# A nanobody against a halobacterial CTP/GMP synthase operon protein

The starting design is a nanobody that lays its CDR3 loop along a strand of its target, a CTP/GMP synthase operon protein from Halobacteria, while CDR2 rests against a helix. All structures and binding effects here are computed, not measured, and may be mistaken.

Target sequence: MQVIVAGADESEIADPIDAEGHDVTAIDVADGTSLADAGIENTDVYLLTEMAQATSIAVAKDHNPDVRVVVYAEGSLPEFATRQADLVIDPALLDPEAVAEELA

Starting design: QVQLVESGGGLVQAGGSLRLSCAASGRTFEIYYAAWFRRAPGKEREFVAAIIRIGGRIYYTDSVKGRFTISRDHAKNTVSLQMNSLRPEDTAVYYCAADLDENRITQEDLSWGQGTRVTVSA

This is the structural model for those sequences.
Amino acid sequence: MQVIVAGADESEIADPIDAEGHDVTAIDVADGTSLADAGIENTDVYLLTEMAQATSIAVAKDHNPDVRVVVYAEGSLPEFATRQADLVIDPALLDPEAVAEELA
Amino acid sequence: QVQLVESGGGLVQAGGSLRLSCAASGRTFEIYYAAWFRRAPGKEREFVAAIIRIGGRIYYTDSVKGRFTISRDHAKNTVSLQMNSLRPEDTAVYYCAADLDENRITQEDLSWGQGTRVTVSA
């Protein structure tokens, strides 16, 4: 699968996703330009690692309505984004390796 | 909120076995994430095992892999942890946690049990 990992990725989830054999593109700041440059239009999973960048979910879906959105971050997802995410996981409850296995 | 009730804790000698059970009370519902955590004296709560309804996948922390088995009884709406080959290091209060939302595995959405004490003597 093609996966974009956005944000600081403090739990280092990009590593186990890559180890599962997926193609991972990591970006720090997700906006229309960086998402397009990272190939969001052809991406299977958009994985957000920071709640502060939750507005990027709408941008990702605008470019690719079929993209699966996964949030892997501490804290609460802002109300405007709660319906846009397909899966929301707190890193304290499930390790990055386990989440990487659940991607498909 | 669902209420979770753990049972099966107790005192056991090293090498022994215990079976913990976690039952959801009060109504029928779907559990999408069920997990066991433990807190040893002087330590922070740590992950032990989880079962995720999507795909039915099971995850264990390395230190219990091969010794502990998490399982779910859908008909009884219970989650169990079979603990074999117990070691003194497994001494802890064991907590059951469950999430009813298929798309949210977050601390705000989890229901937690009160915990059941497991003591493994040398």
């Amino acid at each position: 699968m093609q996966v974009i990992v956005a944000g600081a990725d403090e739990s280092e989830i990009a590593d186990p996703i890559d180890a599962e054999g997926h193609d991972v593109t990591a970006i720090d700041v997700a906006d229309g330009t960086s998402l397009a440059d990272a190939g969001i239009e052809n991406t299977d999973v958009y994985l957000l690692t920071e709640m502060a960048q939750a507005t990027s979910i709408a941008v990702a879906k605008d470019h690719n309505p079929d993209v699966r959105v996964v949030v892997y971050a501490e804290g609460s997802l802002p109300e405007f984004a709660t319906r846009q995410a397909d899966l929301v996981i707190d890193p304290a409850l499930l390790d990055p390796e386990a989440v990487a296995e659940e991607l498909a | 909120q669902v209420q979770l009730v753990e049972s099966g804790g107790g005192l056991v000698q090293a090498g022994g076995s215990l079976r913990l059970s976690c039952a959801a009370s009060g109504r029928t519902f779907e559990i999408y994430y069920a997990a066991w955590f433990r807190r040893a004296p002087g330590k922070e709560r740590e992950f032990v095992a989880a079962i995720i309804r999507i795909g039915g996948r099971i995850y264990y922390t390395d230190s219990v892999k091969g010794r502990f088995t998490i399982s779910r009884d859908h008909a009884k709406n219970t989650v169990s942890l079979q603990m074999n080959s117990l070691r003194p290091e497994d001494t802890a209060v064991y907590y059951c946690a469950a999430d009813l939302d298929e798309n949210r595995i977050t601390q705000e959405d989890l229901s937690w049990g009160q915990g059941t004490r497991v003591t493994v003597s040398a």

Numbering runs sequentially along each chain, without an antibody scheme. Binder Asn103 and Ile105 form backbone hydrogen bonds with target Val88, and Ile105 also with Asp90. Binder Tyr33, Phe37, Ile105, Gln107 and Leu110 surround target Leu93, while binder Ile52 meets Leu94. Binder Arg57 and Tyr59 lean on the helix at Glu101.

Each variant is built on and compared with the best design so far, called the reference.

## CDR3 along the target strand

After T106I, does the nanobody bind more or less avidly?

Prediction: less avidly. Binder Thr106 rests against target Val88, but with isoleucine the complex has no reliable pose. Trading a hydroxyl for extra hydrocarbon may crowd the strand, though no contacts confirm this.

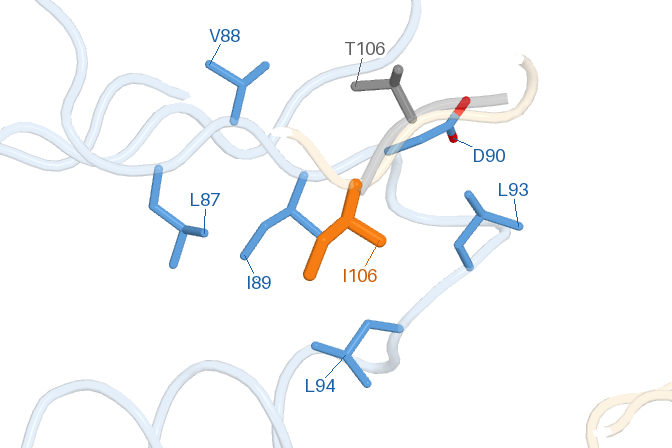
T106I near target Val88 and Ile89, with the old side chain gray, the new one orange and target residues blue. In every panel, a dashed line is a polar contact in that particular model; the text counts only contacts that most of the models share.

Would I105V tighten or loosen the grip on the target?

Prediction: probably neither, so the reference stands. Valine is one carbon smaller, yet keeps the backbone bonds and the packing against target Ile89 and Leu93. Binder Trp112 also gains contact with Leu93.

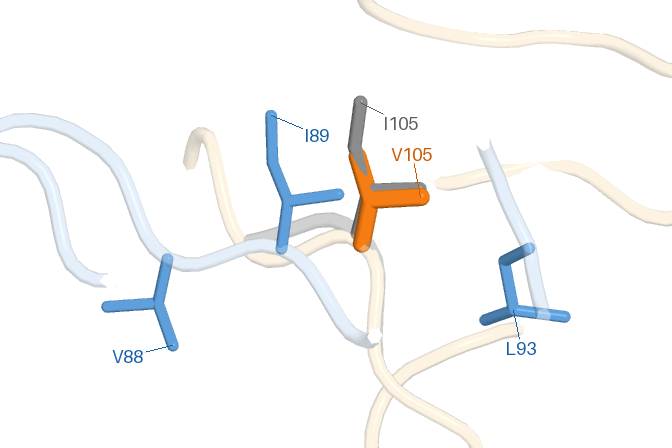
I105V beside target Val88, Ile89 and Leu93.

Would I105L disrupt binding?

Prediction: no, it enhances binding, and this variant becomes the reference. Leucine keeps isoleucine's contacts and also reaches target Leu94, although binder Thr106 slips off Val88. Branching farther from the backbone may fit this hydrophobic patch better.

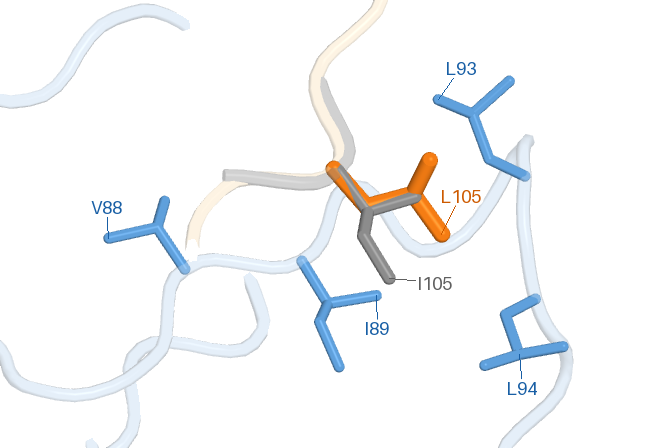
I105L beside target Ile89, Leu93 and Leu94.

Gain, loss or no change from E108H?

Prediction: a large loss. Binder Glu108 hydrogen-bonds to Ser76 in a target loop, whereas the histidine variant cannot be placed with confidence. A mostly neutral ring may be a poor substitute for a flexible acid here.

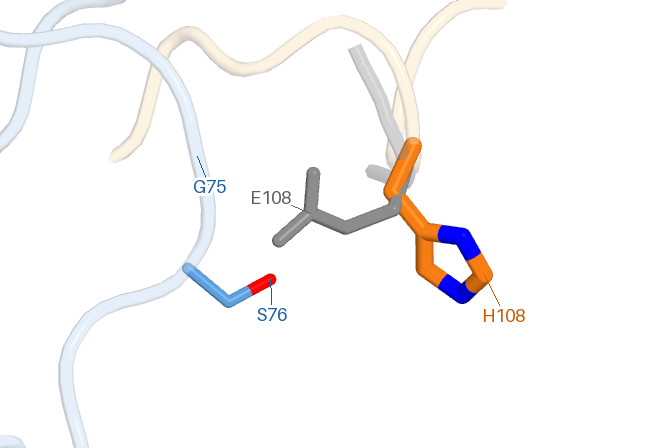
E108H near target Gly75 and Ser76.

Does binding go down after R57Y/Y59F/L105Y?

Prediction: yes, sharply. In the reference, binder Arg57 forms a salt bridge with target Glu102, Tyr59 hydrogen-bonds to target Glu101 and Glu102, and Leu105 occupies the hydrophobic patch. The variant has no dependable pose. The lost charge, the lost hydroxyl or the added bulk at 105 could each be responsible.

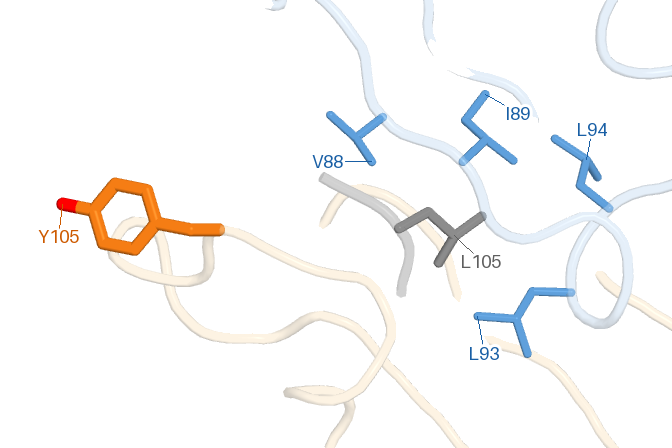
L105Y, overlaid on the earlier design's pose, near target Ile89, Leu93 and Leu94.

Would dropping R104Y from the panel mean missing a better binder?

Prediction: no, binding declines. Binder Arg104 only grazes target Thr82 and Val88, while tyrosine settles against Val88. The contacts do not explain the decline, a reminder that added packing need not help.

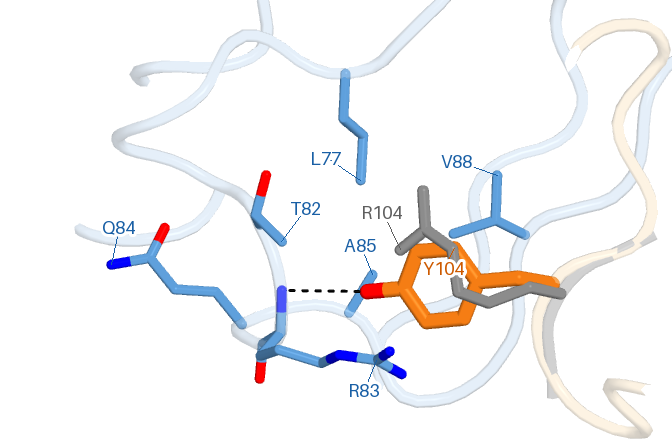
R104Y near target Thr82, Ala85 and Val88.

## The target helix and the neighboring loops

After I54S/G55S/D109N, is the target held more or less avidly?

Prediction: more avidly, and all three mutations enter the reference. None of the old residues touches the target steadily, nor do Ser54 and Asn109, but Ser55 hydrogen-bonds to target Glu102. Binder Tyr59 now packs against that glutamate, and Arg57 loses its salt bridge to it. Binder Arg104 gains packing with target Val88 and a hydrogen bond to the Ala85 backbone. A hydroxyl suits a carboxylate partner, making Ser55 a plausible contributor, but its effect is not isolated.

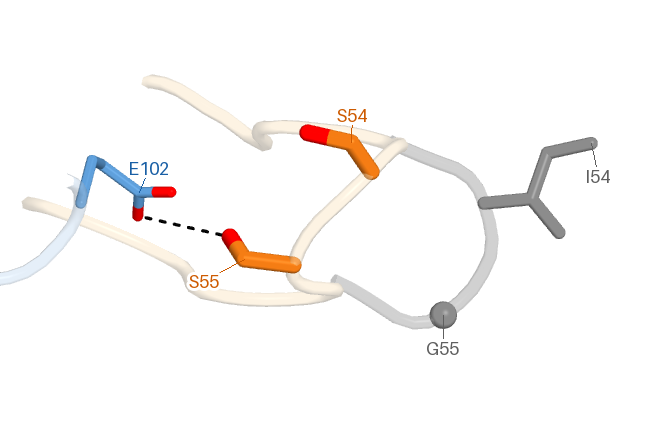
I54S/G55S near target Glu102, with the old binder overlaid on the new pose.

Would E108D tighten or loosen the grip?

Prediction: likely neither, so Glu108 stays. In this reference it only brushes target Ser76. The shorter aspartate makes no lasting contact, and binder Arg57 loses a hydrogen bond to the target Glu101 backbone. Set beside the histidine result, this suggests that charge or modest bulk matters more than reaching Ser76.

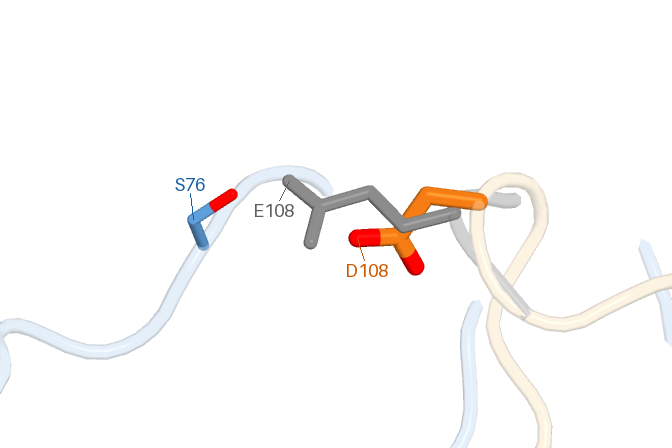
E108D near target Ser76.

Would D99I disrupt binding?

Prediction: no, binding improves, and Ile99 joins the reference. Binder Asp99 has no steady partner on the target, while isoleucine lightly touches Leu93. Binder Tyr33 gains packing with target Leu94, though Phe37 and Leu105 lose Leu93 and Arg57 loses its bond to the Glu101 backbone. These mixed changes give no clear explanation, but removing a charge beside a hydrophobic surface may help.

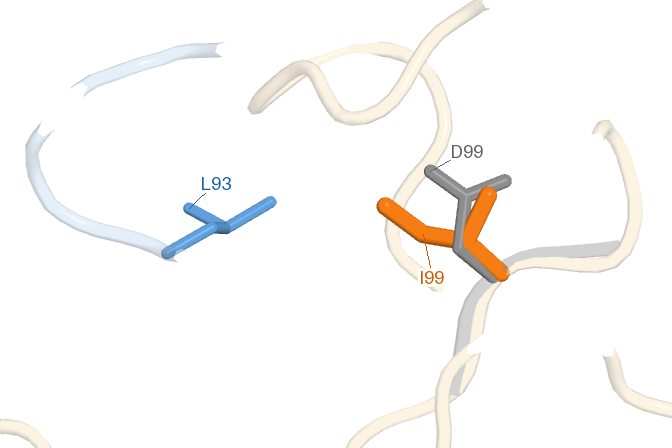
D99I beside target Leu93.

Gain, loss or no change from I52H/E102M/L110F?

Prediction: a heavy loss. Binder Ile52 lies against target Leu94 and Glu102, the binder's own Glu102 skims target Leu87, and binder Leu110 meets Leu93. With all three replaced, no trustworthy pose emerges. The new rings may fit poorly where aliphatic chains sat, but no single mutation can be blamed.

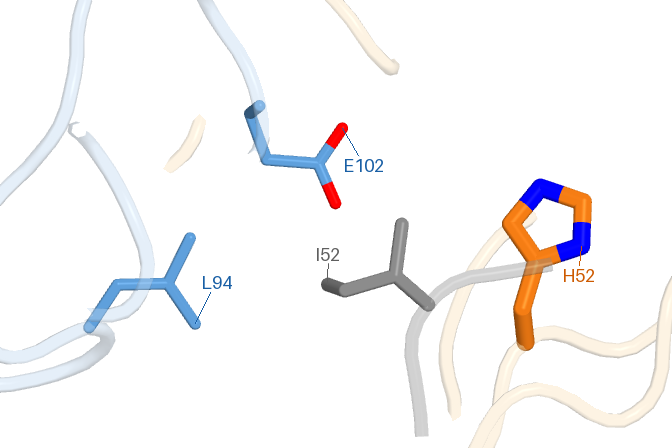
I52H near target Leu94 and Glu102.

Does binding fall after S54F?

Prediction: yes, steeply. Serine and phenylalanine both make only glancing contact with target Glu102. Binder Ile52 loses its packing against that residue, while Gln107 gains a hydrogen bond to target Asp90. Such small shifts hardly account for the drop; perhaps the large ring disturbs CDR2.

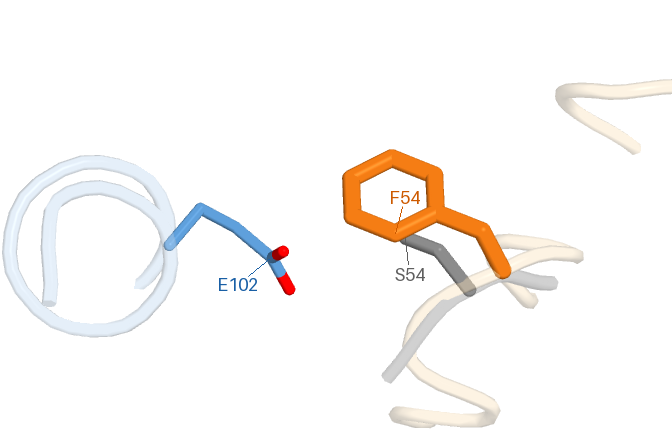
S54F near target Glu102.

## Around target Leu93 and Leu94

If I52Y/L105M/E108Y were left off the panel, would a better binder be missed?

Prediction: no, binding declines greatly. In the reference, binder Ile52 and Leu105 both press on target Leu94, and Glu108 sits just within reach of Ser76. The variant finds no convincing placement. Tyrosine at 108 echoes the earlier swap of acid for ring, but either of the other mutations could matter too.

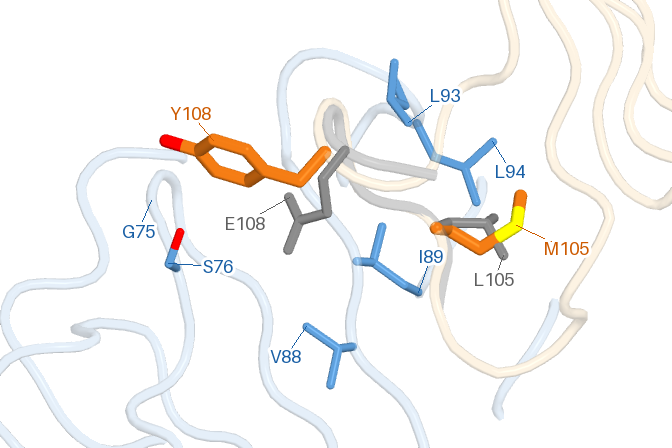
L105M/E108Y near target Ser76, Ile89, Leu93 and Leu94.

After Y33W, does the nanobody bind more or less avidly?

Prediction: far less avidly. Binder Tyr33, in CDR1, hydrogen-bonds to the target Leu93 backbone and packs against both Leu93 and Leu94. Tryptophan retains only the Leu93 packing, and binder Tyr59 stops packing against target Glu102. The site seems to need tyrosine's particular pairing of ring and hydroxyl.

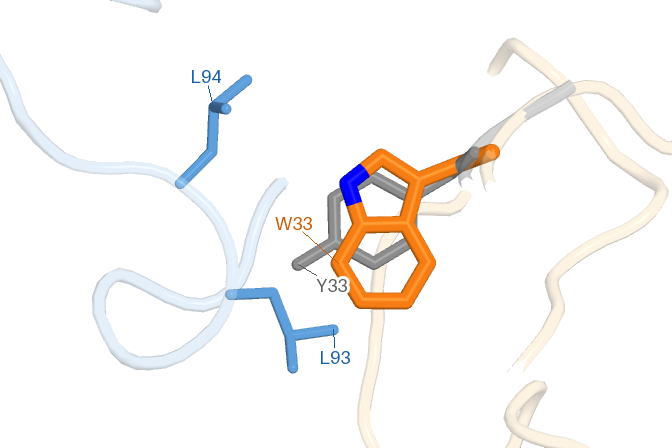
Y33W beside target Leu93 and Leu94.

Would L105R tighten or loosen the hold on the target?

Prediction: loosen it greatly. Binder Leu105 pairs its backbone with target Val88 and Asp90 and tucks its side chain against Ile89 and Leu94. Arginine leaves the pose uncertain, plausibly because burying a charge among those hydrophobic side chains is costly.

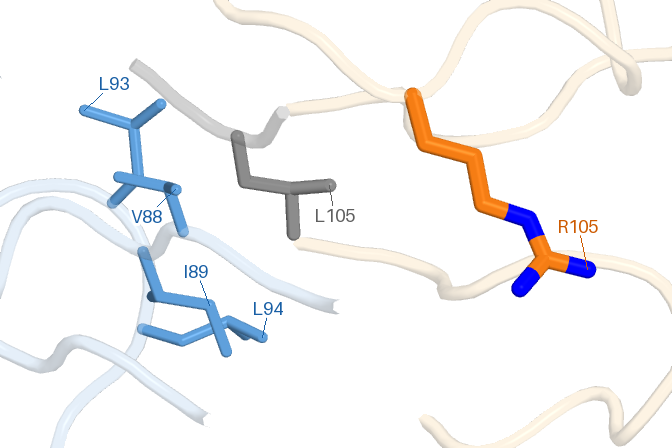
L105R, overlaid on the earlier design's pose, near target Ile89, Leu93 and Leu94.

Would I99Y disrupt binding?

Prediction: yes, severely. Binder Ile99 just reaches target Leu93, and the tyrosine variant cannot be reliably positioned. Since isoleucine outperforms both aspartate and tyrosine, this position may suit a nonpolar side chain of moderate size.

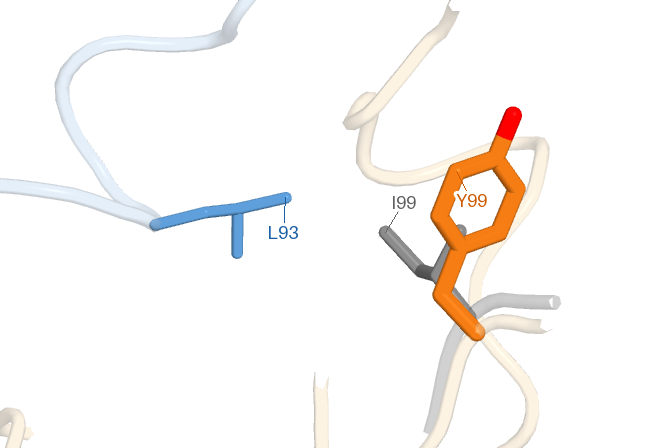
I99Y beside target Leu93.

Gain, loss or no change from Y33D?

Prediction: a large loss. Aspartate gives up tyrosine's hydrogen bond and its packing against target Leu93 and Leu94, probably being too short and too polar. Binder Ile52 and Ser55 lose their target contacts as well. New contacts from binder Phe37 and Phe47 to the two leucines, and a salt bridge from Arg57 to target Glu102, do not compensate.

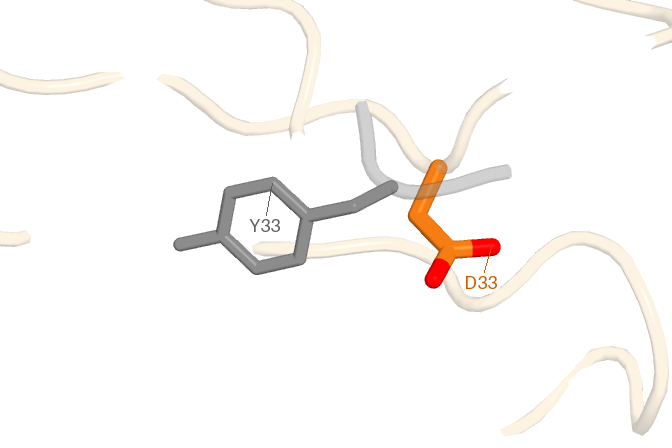
Y33D, with the old binder overlaid on the new pose and no target residue drawn.

## What the interface asks of a binder

The best design carries I54S/G55S/D99I/I105L. It is predicted to bind far better than the start, with a confidently modelled interface.

Final design: QVQLVESGGGLVQAGGSLRLSCAASGRTFEIYYAAWFRRAPGKEREFVAAIIRSSGRIYYTDSVKGRFTISRDHAKNTVSLQMNSLRPEDTAVYYCAAILDENRLTQENLSWGQGTRVTVSA

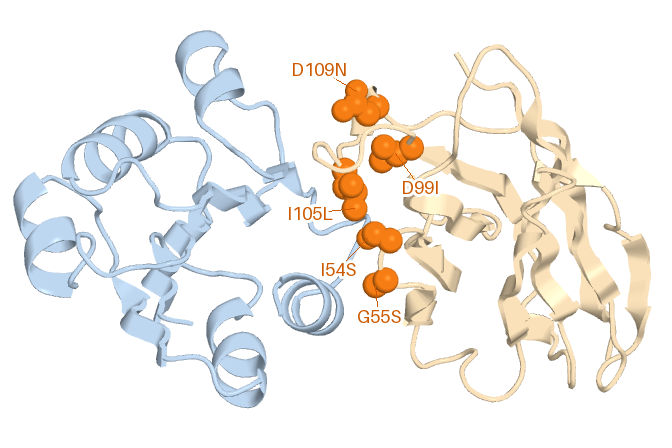
The final complex, with the target pale blue, the binder pale orange and side chains that differ from the start as orange spheres.

The predictions favor a binder that pairs its backbone at 103 and 105 with the target strand and covers target Ile89, Leu93 and Leu94 with well-fitted side chains. That means leucine at 105, isoleucine at 99 and tyrosine at 33, supported by Ile52 and Leu110. Nearby, they favor keeping binder Arg104, Thr106 and an acid at 108.

At the helix, the favored design meets target Glu101 and Glu102 with positive charge and hydroxyls from Arg57, Ser55 and Tyr59, although none is tested alone. The predictions argue against arginine at binder position 105, tryptophan or aspartate at 33, isoleucine at 106, and the aromatic rings tried at 54, 99, 104 and 108.